# Substitutions in a nanobody against a Streptomyces tetratricopeptide repeat protein

Target sequence: MALRHRAHYLSEIGDLAGAVEVSEQLLADRLRVLGEDHPQVLTTRHNLANLRGRAGDAAGAAEALERLVPDMERVHGADFICTVLSRRAAVRWREEADGTSQGTE

Starting nanobody sequence: EVQLVESGGGLVQAGESLRLSCAASGSIADIWFMGWYRQPPGKQREGVAAINSFDDTAYAESVKGRFAISKANAKNTVYLQMNSLRPEDTAVYYCKVDSSDGEYWGQGTQVTVSS

Structure prediction before any mutation:
Amino acid sequence: MALRHRAHYLSEIGDLAGAVEVSEQLLADRLRVLGEDHPQVLTTRHNLANLRGRAGDAAGAAEALERLVPDMERVHGADFICTVLSRRAAVRWREEADGTSQGTE
Amino acid sequence: EVQLVESGGGLVQAGESLRLSCAASGSIADIWFMGWYRQPPGKQREGVAAINSFDDTAYAESVKGRFAISKANAKNTVYLQMNSLRPEDTAVYYCKVDSSDGEYWGQGTQVTVSS
Repeated sequence: MALRHRAHYLSEIGDLAGAVEVSEQLLADRLRVLGEDHPQVLTTRHNLANLRGRAGDAAGAAEALERLVPDMERVHGADFICTVLSRRAAVRWREEADGTSQGTE
Repeated sequence: EVQLVESGGGLVQAGESLRLSCAASGSIADIWFMGWYRQPPGKQREGVAAINSFDDTAYAESVKGRFAISKANAKNTVYLQMNSLRPEDTAVYYCKVDSSDGEYWGQGTQVTVSS
């Protein structure tokens, strides 16, 4: 079996800490190679934030996405589809962090 | 290697509906985002709808309330339901997948909406 240490794959098999670590390394590498405003850097930040939230850090996910949205707005505009998606994700994780989903299930 | 196959395009009258499908095949990697972009005649490609692995969705203002994106995780497939079509929706529609290996694009499917 060709096992790839990719964030999504690790997340699918339940190794969320591993998925976060791999995505952090990917982000660092992409920042160095591509620069902070590159679309792939911005989408990597989006994915990493969601992985942190899935790993139990809803507040950290919200903070990361709240920082990401202004950067995407500056680089791509407020109506760019990934900017809109990131804004919606930020709202979702902020609501989770404030406990609005606790005990509802 | 991921290959993306779009289907469901065609010629329709204004006010009608179409449903686009895009299936990702081959060696499936870490898929983070799936979405639809379109290129109207003589214009630049623009984002239409996107969905992430947590099911957050986003839409261009011009299609909000008329288009709906969804996915079937077991099939690695993304759909775009397009209702109340207008001539301005005429474009080549492209499926896009963002993964840890980079982005992948389909070859496009033509949607033509006549008045």

The target is a Streptomyces tetratricopeptide repeat protein, possibly a single domain of it. The site is mostly helical and includes target R4, H8 and R30, a stretch from Q40 to N50, and another from I81 to R92. Residues are numbered sequentially along each chain, not by an antibody scheme.

All structures and binding effects here are computed, not measured. Each mutant is compared with the parent sequence, the best design so far, which is replaced only after a predicted gain. Substitutions are always in the binder.

## 1. S100L

What happens when leucine replaces the CDR3 serine?

Result: The substitution is predicted to be damaging. Binder S100 makes a backbone hydrogen bond to target R30, whereas leucine lies against target L51 in a shifted pose. New contacts form, but binder W32, F33 and N52 lose target T44, T43 and H46, respectively, which may outweigh them.

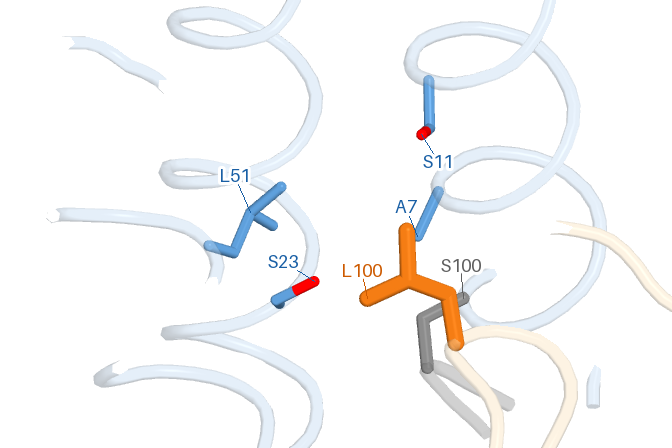
S100L near target A7, S11, S23 and L51, with the old binder laid onto the new pose (old side chain gray, new orange, target blue). Dashes in these pictures mark polar contacts in a single prediction; a bond that most other predictions lack is treated as absent in the text.

## 2. D30Y+G102V

How does the binder fare with larger side chains in both CDR1 and CDR3?

Result: A large loss is predicted. Binder D30 gives up its hydrogen bond to the target H8 backbone, and the tyrosine meets target R54. V102 reaches target H8 as the pose moves, and binder W32 and F33 lose contacts along target T43 to H46. Neither substitution can be blamed alone.

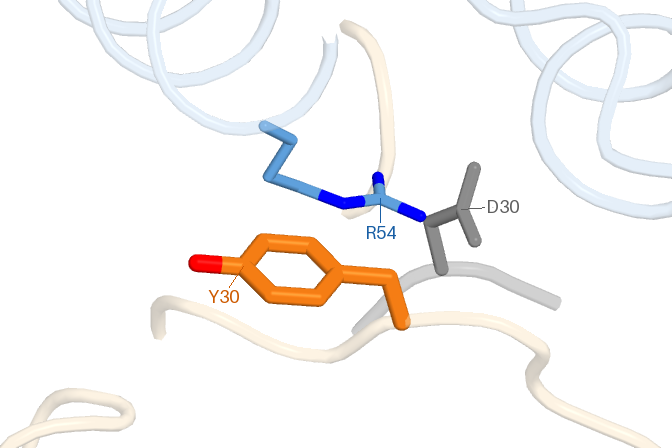
D30Y beside target R54, with the old binder laid onto the new pose.

## 3. N52Y+D98N

What follows from a tyrosine in CDR2 and one less charge in CDR3?

Result: The pair is predicted to be severely damaging, and the mutant cannot be placed reliably on the target. In the parent, binder N52 hydrogen-bonds to target H46, while D98 has no consistent partner. A ring crowding that polar contact is a plausible but unproven cause.

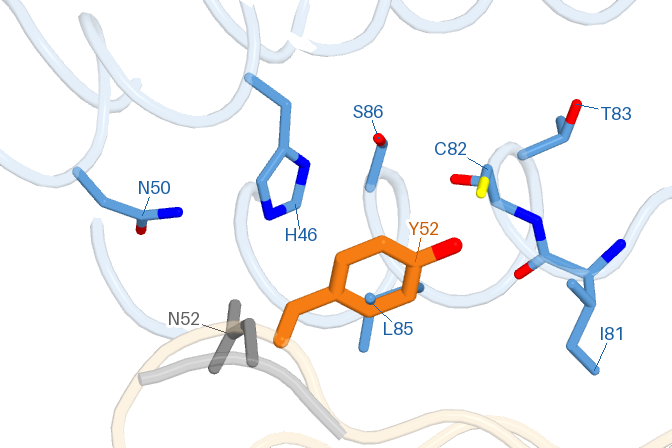
N52Y near target H46, N50 and L85, with the mutant laid onto the parent's pose.

## 4. F54G

What is the effect of removing this CDR2 side chain?

Result: F54G is predicted to be advantageous and enters the parent sequence. The phenylalanine rests against target R54, while glycine only grazes target N50 and R92. Neighboring binder S53 gains a hydrogen bond to target N50, suggesting that a smaller, more flexible residue lets the loop settle better.

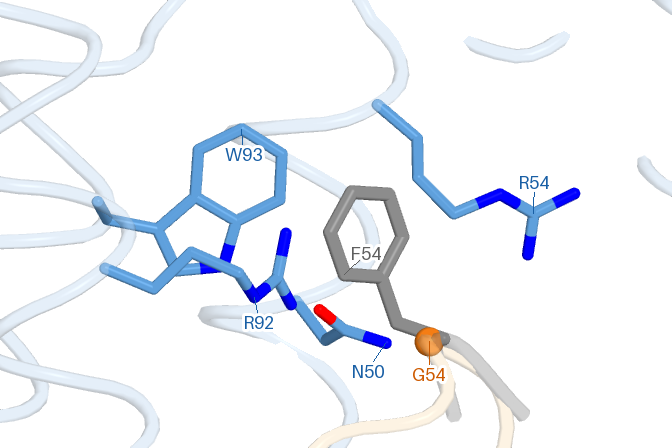
F54G with target N50, R54, R92 and W93.

## 5. S100L

How does leucine at position 100 behave alongside G54?

Result: It gives a predicted loss. Binder S100 touches target R4 and bonds through its backbone to target R30, but leucine merely brushes target A7. Binder D30 also loses its hydrogen bond to target H8. A new contact between binder F33 and target C82 apparently cannot compensate.

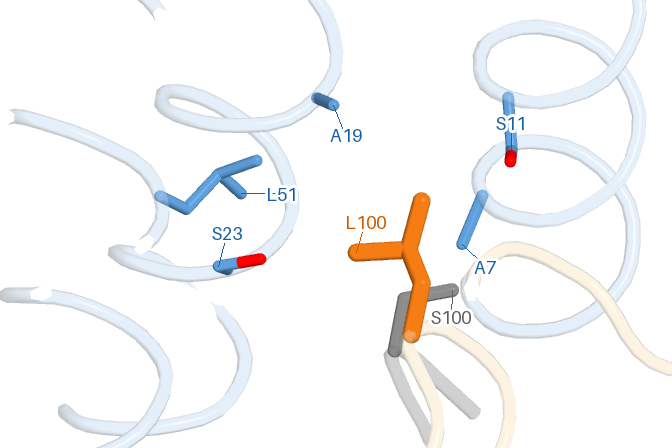
S100L near target A7, S11, S23 and L51, with the old binder laid onto the new pose.

## 6. W32Y

What does exchanging one aromatic residue for another do in CDR1?

Result: There is a predicted gain, and Y32 is carried forward. Tryptophan covers target L26, T43, T44 and N47. Tyrosine retains T43 and N47 and hydrogen-bonds to target R30, while binder F33 picks up target C82. The slimmer ring and its hydroxyl may suit this largely polar patch, although the R30 bond does not persist in later parents.

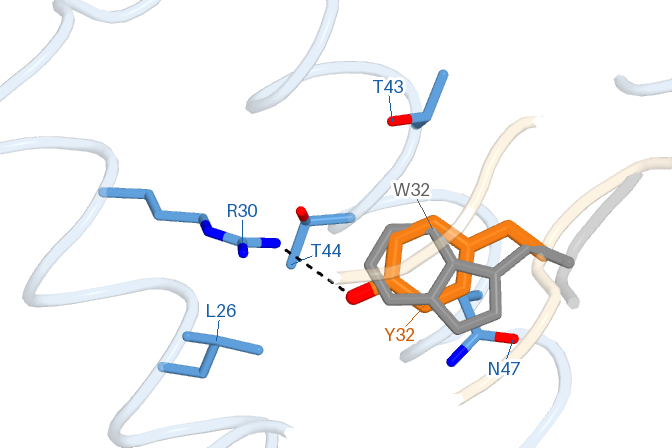
W32Y among target L26, R30, T43, T44 and N47.

## 7. F33I+N52D

What comes of pairing isoleucine in CDR1 with aspartate in CDR2?

Result: The combination is predicted to be advantageous and becomes the parent sequence. Binder I33 keeps the phenylalanine's contacts with target H46, C82 and L85 but releases T43. Binder D52 preserves the hydrogen bond to target H46, adds one to N50 and touches L85. The binder A29 backbone also bonds to target H8. This mutant alone cannot divide the credit.

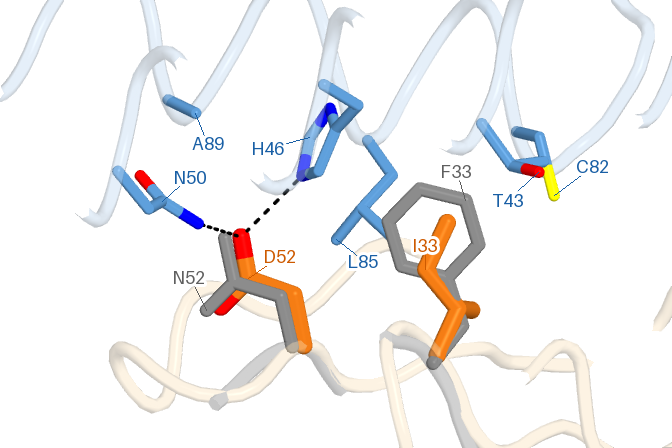
F33I+N52D with target T43, H46, N50, C82 and L85.

## 8. G102R

How does a long, positive side chain fare at this CDR3 position?

Result: Arginine is predicted to be tolerated, without displacing the parent. Like glycine, it only skims target Q40. Binder D101 gains a backbone hydrogen bond to that glutamine, while binder D52 loses target L85. Position 102 appears peripheral in this pose.

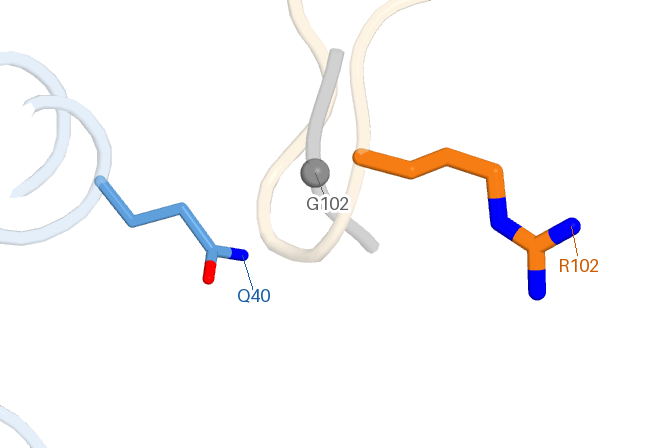
G102R beside target Q40.

## 9. I33Y

What happens when position 33 becomes aromatic again, this time with a hydroxyl?

Result: The prediction is a loss. Tyrosine retains the isoleucine's contacts with target H46, C82 and L85, adds T43 and hydrogen-bonds to H46. These richer contacts do not explain the outcome, though a compact nonpolar side chain may simply fit better here.

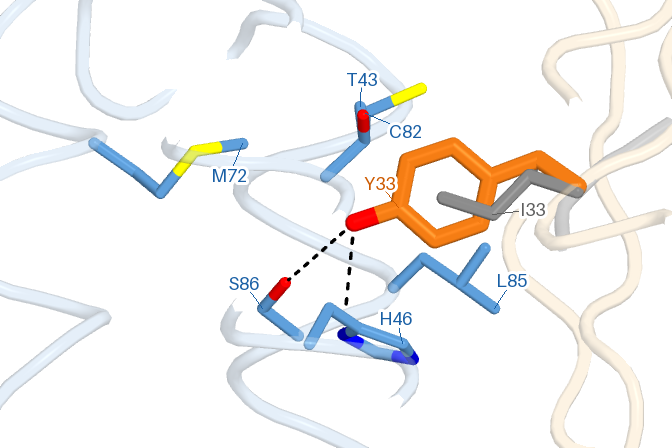
I33Y among target T43, H46, C82 and L85.

## 10. Y32D+I33H

How does the binder respond to an acid and a histidine side by side in CDR1?

Result: Together they are predicted to be highly damaging. Binder D32 forms a salt bridge with target R4 but loses T44, and H33 keeps the isoleucine's partners while adding target T43. Binder D101 loses its packing against target R4, and the bond from binder A29 to target H8 disappears. Burying polar groups may be costly, but their separate effects are unknown.

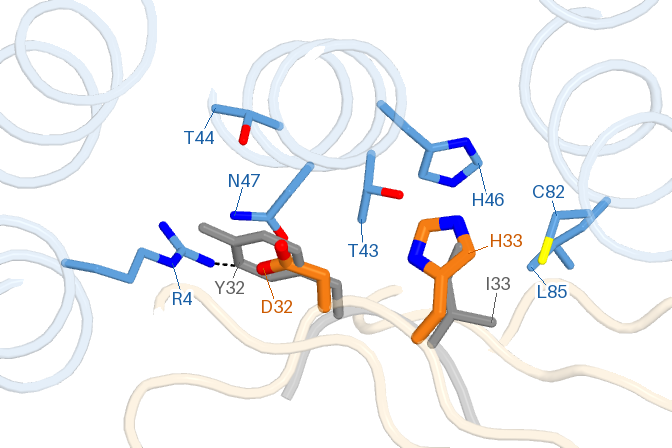
Y32D+I33H with target R4, T43, H46, N47, C82 and L85.

## 11. Y32T

What does a small side chain that retains a hydroxyl do at position 32?

Result: Threonine is predicted to be damaging. Tyrosine spans target T43, T44 and N47, whereas threonine scarcely reaches N47. Binder A29 and I33 also lose target H8 and C82, respectively. The ring probably helps seat CDR1, and nothing here replaces its contribution.

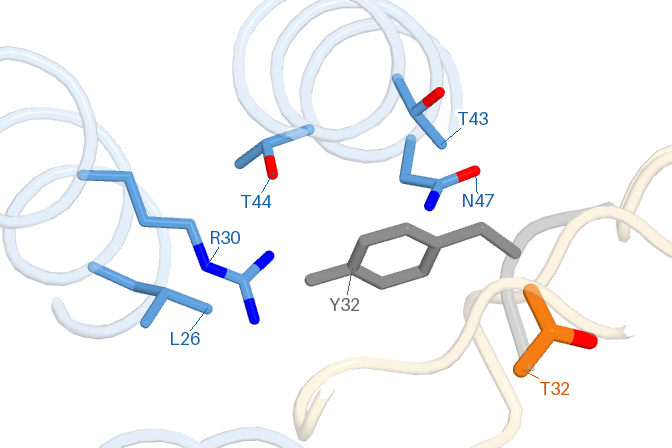
Y32T near target L26, R30, T43, T44 and N47.

## 12. S100A

Does the serine hydroxyl at position 100 matter?

Result: S100A is predicted to be tolerated, and the parent stands. Alanine keeps the contact with target R4 and the backbone hydrogen bond to R30, adding another to target Q40. Because these bonds use the main chain, the hydroxyl seems dispensable.

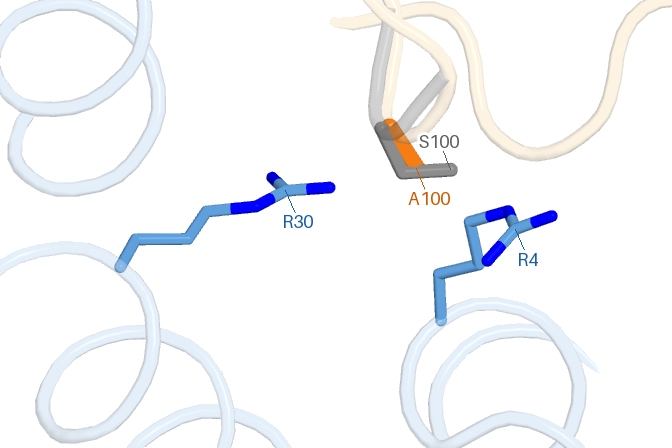
S100A with target R4 and R30.

## 13. Y32N+S100L

What happens when position 32 shrinks while position 100 grows?

Result: Predicted binding is essentially unchanged, so the parent stays. Binder N32 makes only glancing contact with target N47, but L100 now leans on that residue and keeps the backbone bond to target R30. Binder D30 gains a salt bridge with target R54 as D101 loses one with target R4. Leucine may occupy space vacated by tyrosine, which would explain its different behavior beside W32.

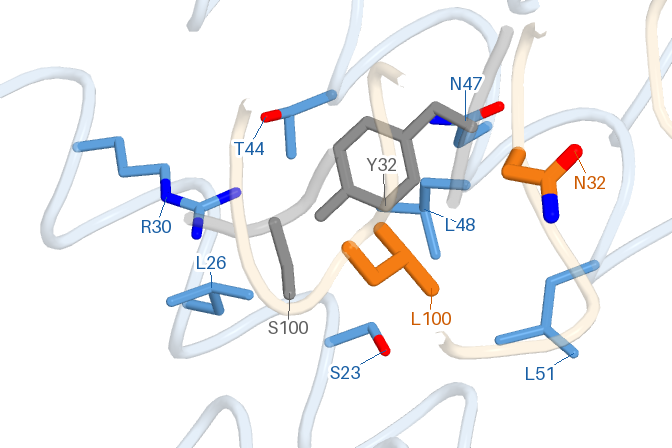
Y32N+S100L among target L26, R30, T44, N47 and L51.

## 14. D52L+Y59L

What is the effect of two leucines in CDR2?

Result: They bring a large predicted loss, with no dependable binding arrangement. In the parent, binder D52 hydrogen-bonds to target H46 and N50, while Y59 hardly meets target I81. Leucine cannot make those side-chain bonds, so position 52 is the likelier cause, though Y59L may contribute.

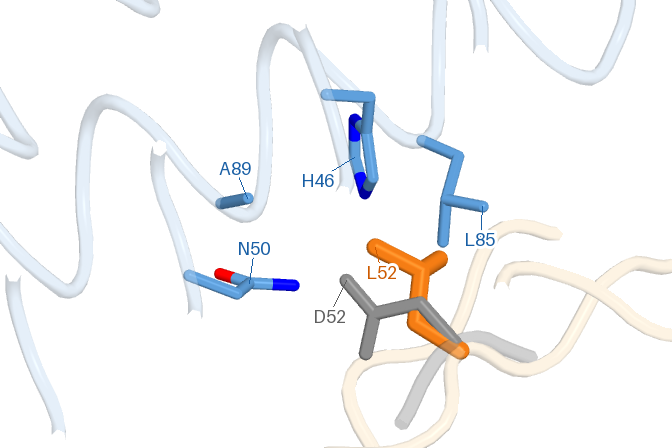
D52L near target H46, N50, L85 and A89, with the mutant laid onto the parent's pose.

## 15. Y32E+A50H

How do glutamate in CDR1 and histidine in CDR2 perform together?

Result: This mutant is predicted to be strongly damaging. Binder E32 gains a salt bridge with target R30 and a hydrogen bond to T44, while H50 touches target I81 just as alanine does. Binder A29 and I33 lose target H8 and C82, respectively. Burial of the charge or crowding by histidine could be responsible, and the new salt bridge does not rescue the pair.

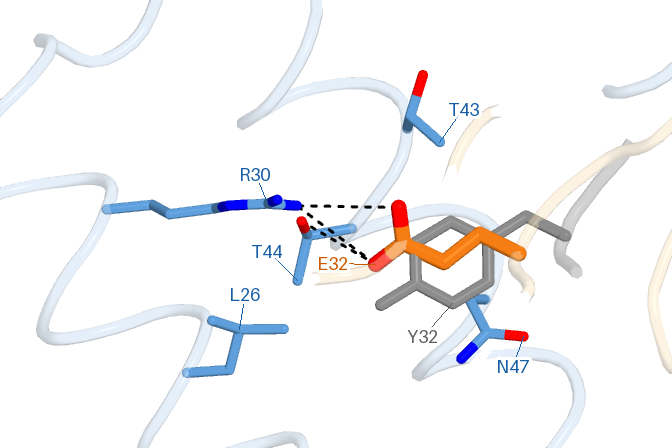
Y32E with target L26, R30, T43, T44 and N47.

## 16. I33Y+S100A

What happens when these two previously tested substitutions are combined?

Result: A predicted loss follows. Binder Y33 again adds target T43 and a hydrogen bond to H46, and A100 keeps the serine's contacts with target R4 and R30. Binder D101 loses its packing against R4. Given the single mutants, I33Y probably accounts for the loss.

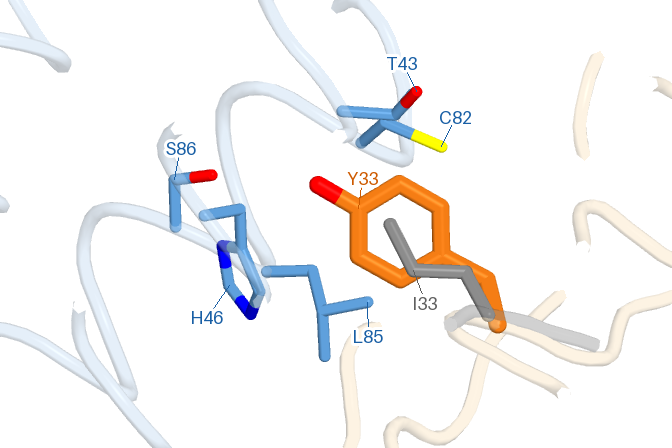
I33Y among target T43, H46, C82, L85 and S86.

## 17. D52N

What does restoring the starting asparagine do at position 52?

Result: The reversion is predicted to be tolerated, and the parent keeps D52. Asparagine holds the hydrogen bond to target H46 but loses N50 and L85, while binder S53 takes over bonding to N50. The charge therefore seems optional, which points to F33I as the main source of the predicted gain in mutant 7.

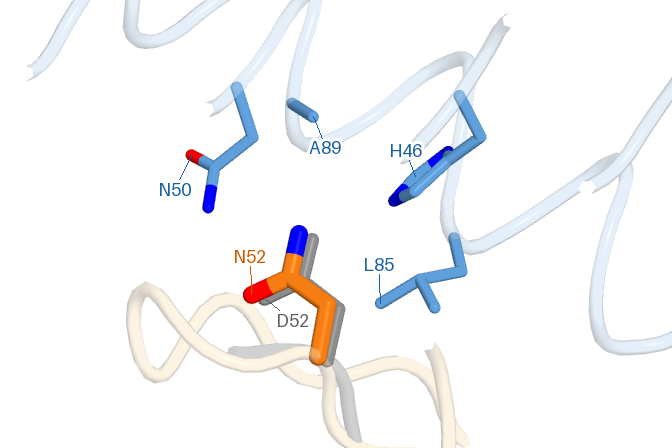
D52N with target H46, N50, L85 and A89.

## 18. A58Y

What does a large aromatic side chain do at this CDR2 position?

Result: A58Y is predicted to be damaging. Tyrosine touches the same target residues as alanine: I81, V84 and L85. Meanwhile binder A50 loses target I81, binder I33 loses target H46, and CDR1 rearranges around target H8. The ring may hold the binder away from a hydrophobic surface that alanine already fits.

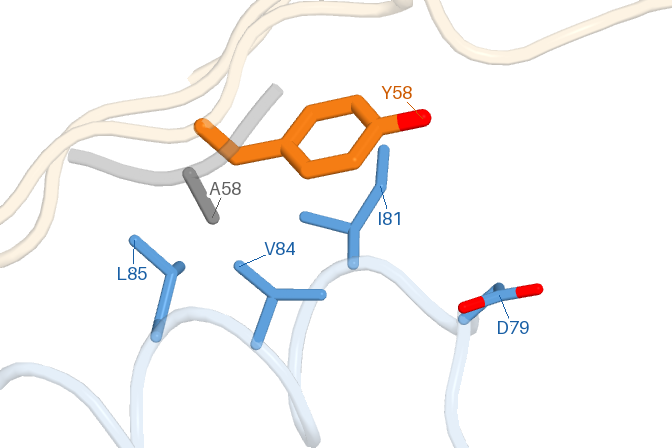
A58Y beside target D79, I81, V84 and L85.

## The resulting design

The best design overall is mutant 7, which carries W32Y+F33I+N52D+F54G. It shows a large predicted gain over the start, and its interface is modelled with confidence.

Final sequence: EVQLVESGGGLVQAGESLRLSCAASGSIADIYIMGWYRQPPGKQREGVAAIDSGDDTAYAESVKGRFAISKANAKNTVYLQMNSLRPEDTAVYYCKVDSSDGEYWGQGTQVTVSS

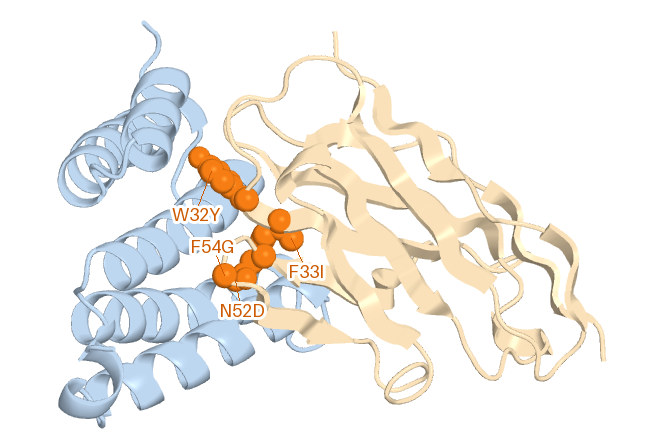
The whole final complex, with the target pale blue, the binder pale orange and the side chains that differ from the start as orange spheres.

## What this target wants from a binder

The predictions favor compact nonpolar side chains against target I81, C82, V84 and L85. Binder I33, A50 and A58 supply them, assisted by framework Y37. Tyrosine at 33 or 58 is best avoided, even where it adds contacts.

Beside target H46 and N50, they favor a short hydrogen-bonding residue at binder 52, either aspartate or asparagine, and glycine over phenylalanine at 54. Tyrosine and leucine at 52 each accompany a large predicted loss, though only in double mutants.

Over target T43, T44 and N47, tyrosine is the preferred residue at binder 32, with N32+L100 a comparable alternative. Both double mutants with an acid at 32 fare very poorly despite new salt bridges. Otherwise, binder 100 is best kept small, as serine or alanine, preserving its backbone bond to target R30.

At the edges, binder D56 and D101 form salt bridges with target R92 and R4, and the backbones of binder A29 and T57 bond to target H8 and R88. These positions are not varied, so their importance is inferred from the structure. Overall, the predictions favor a close fit that preserves neighboring contacts over added bulk or extra polar bonds.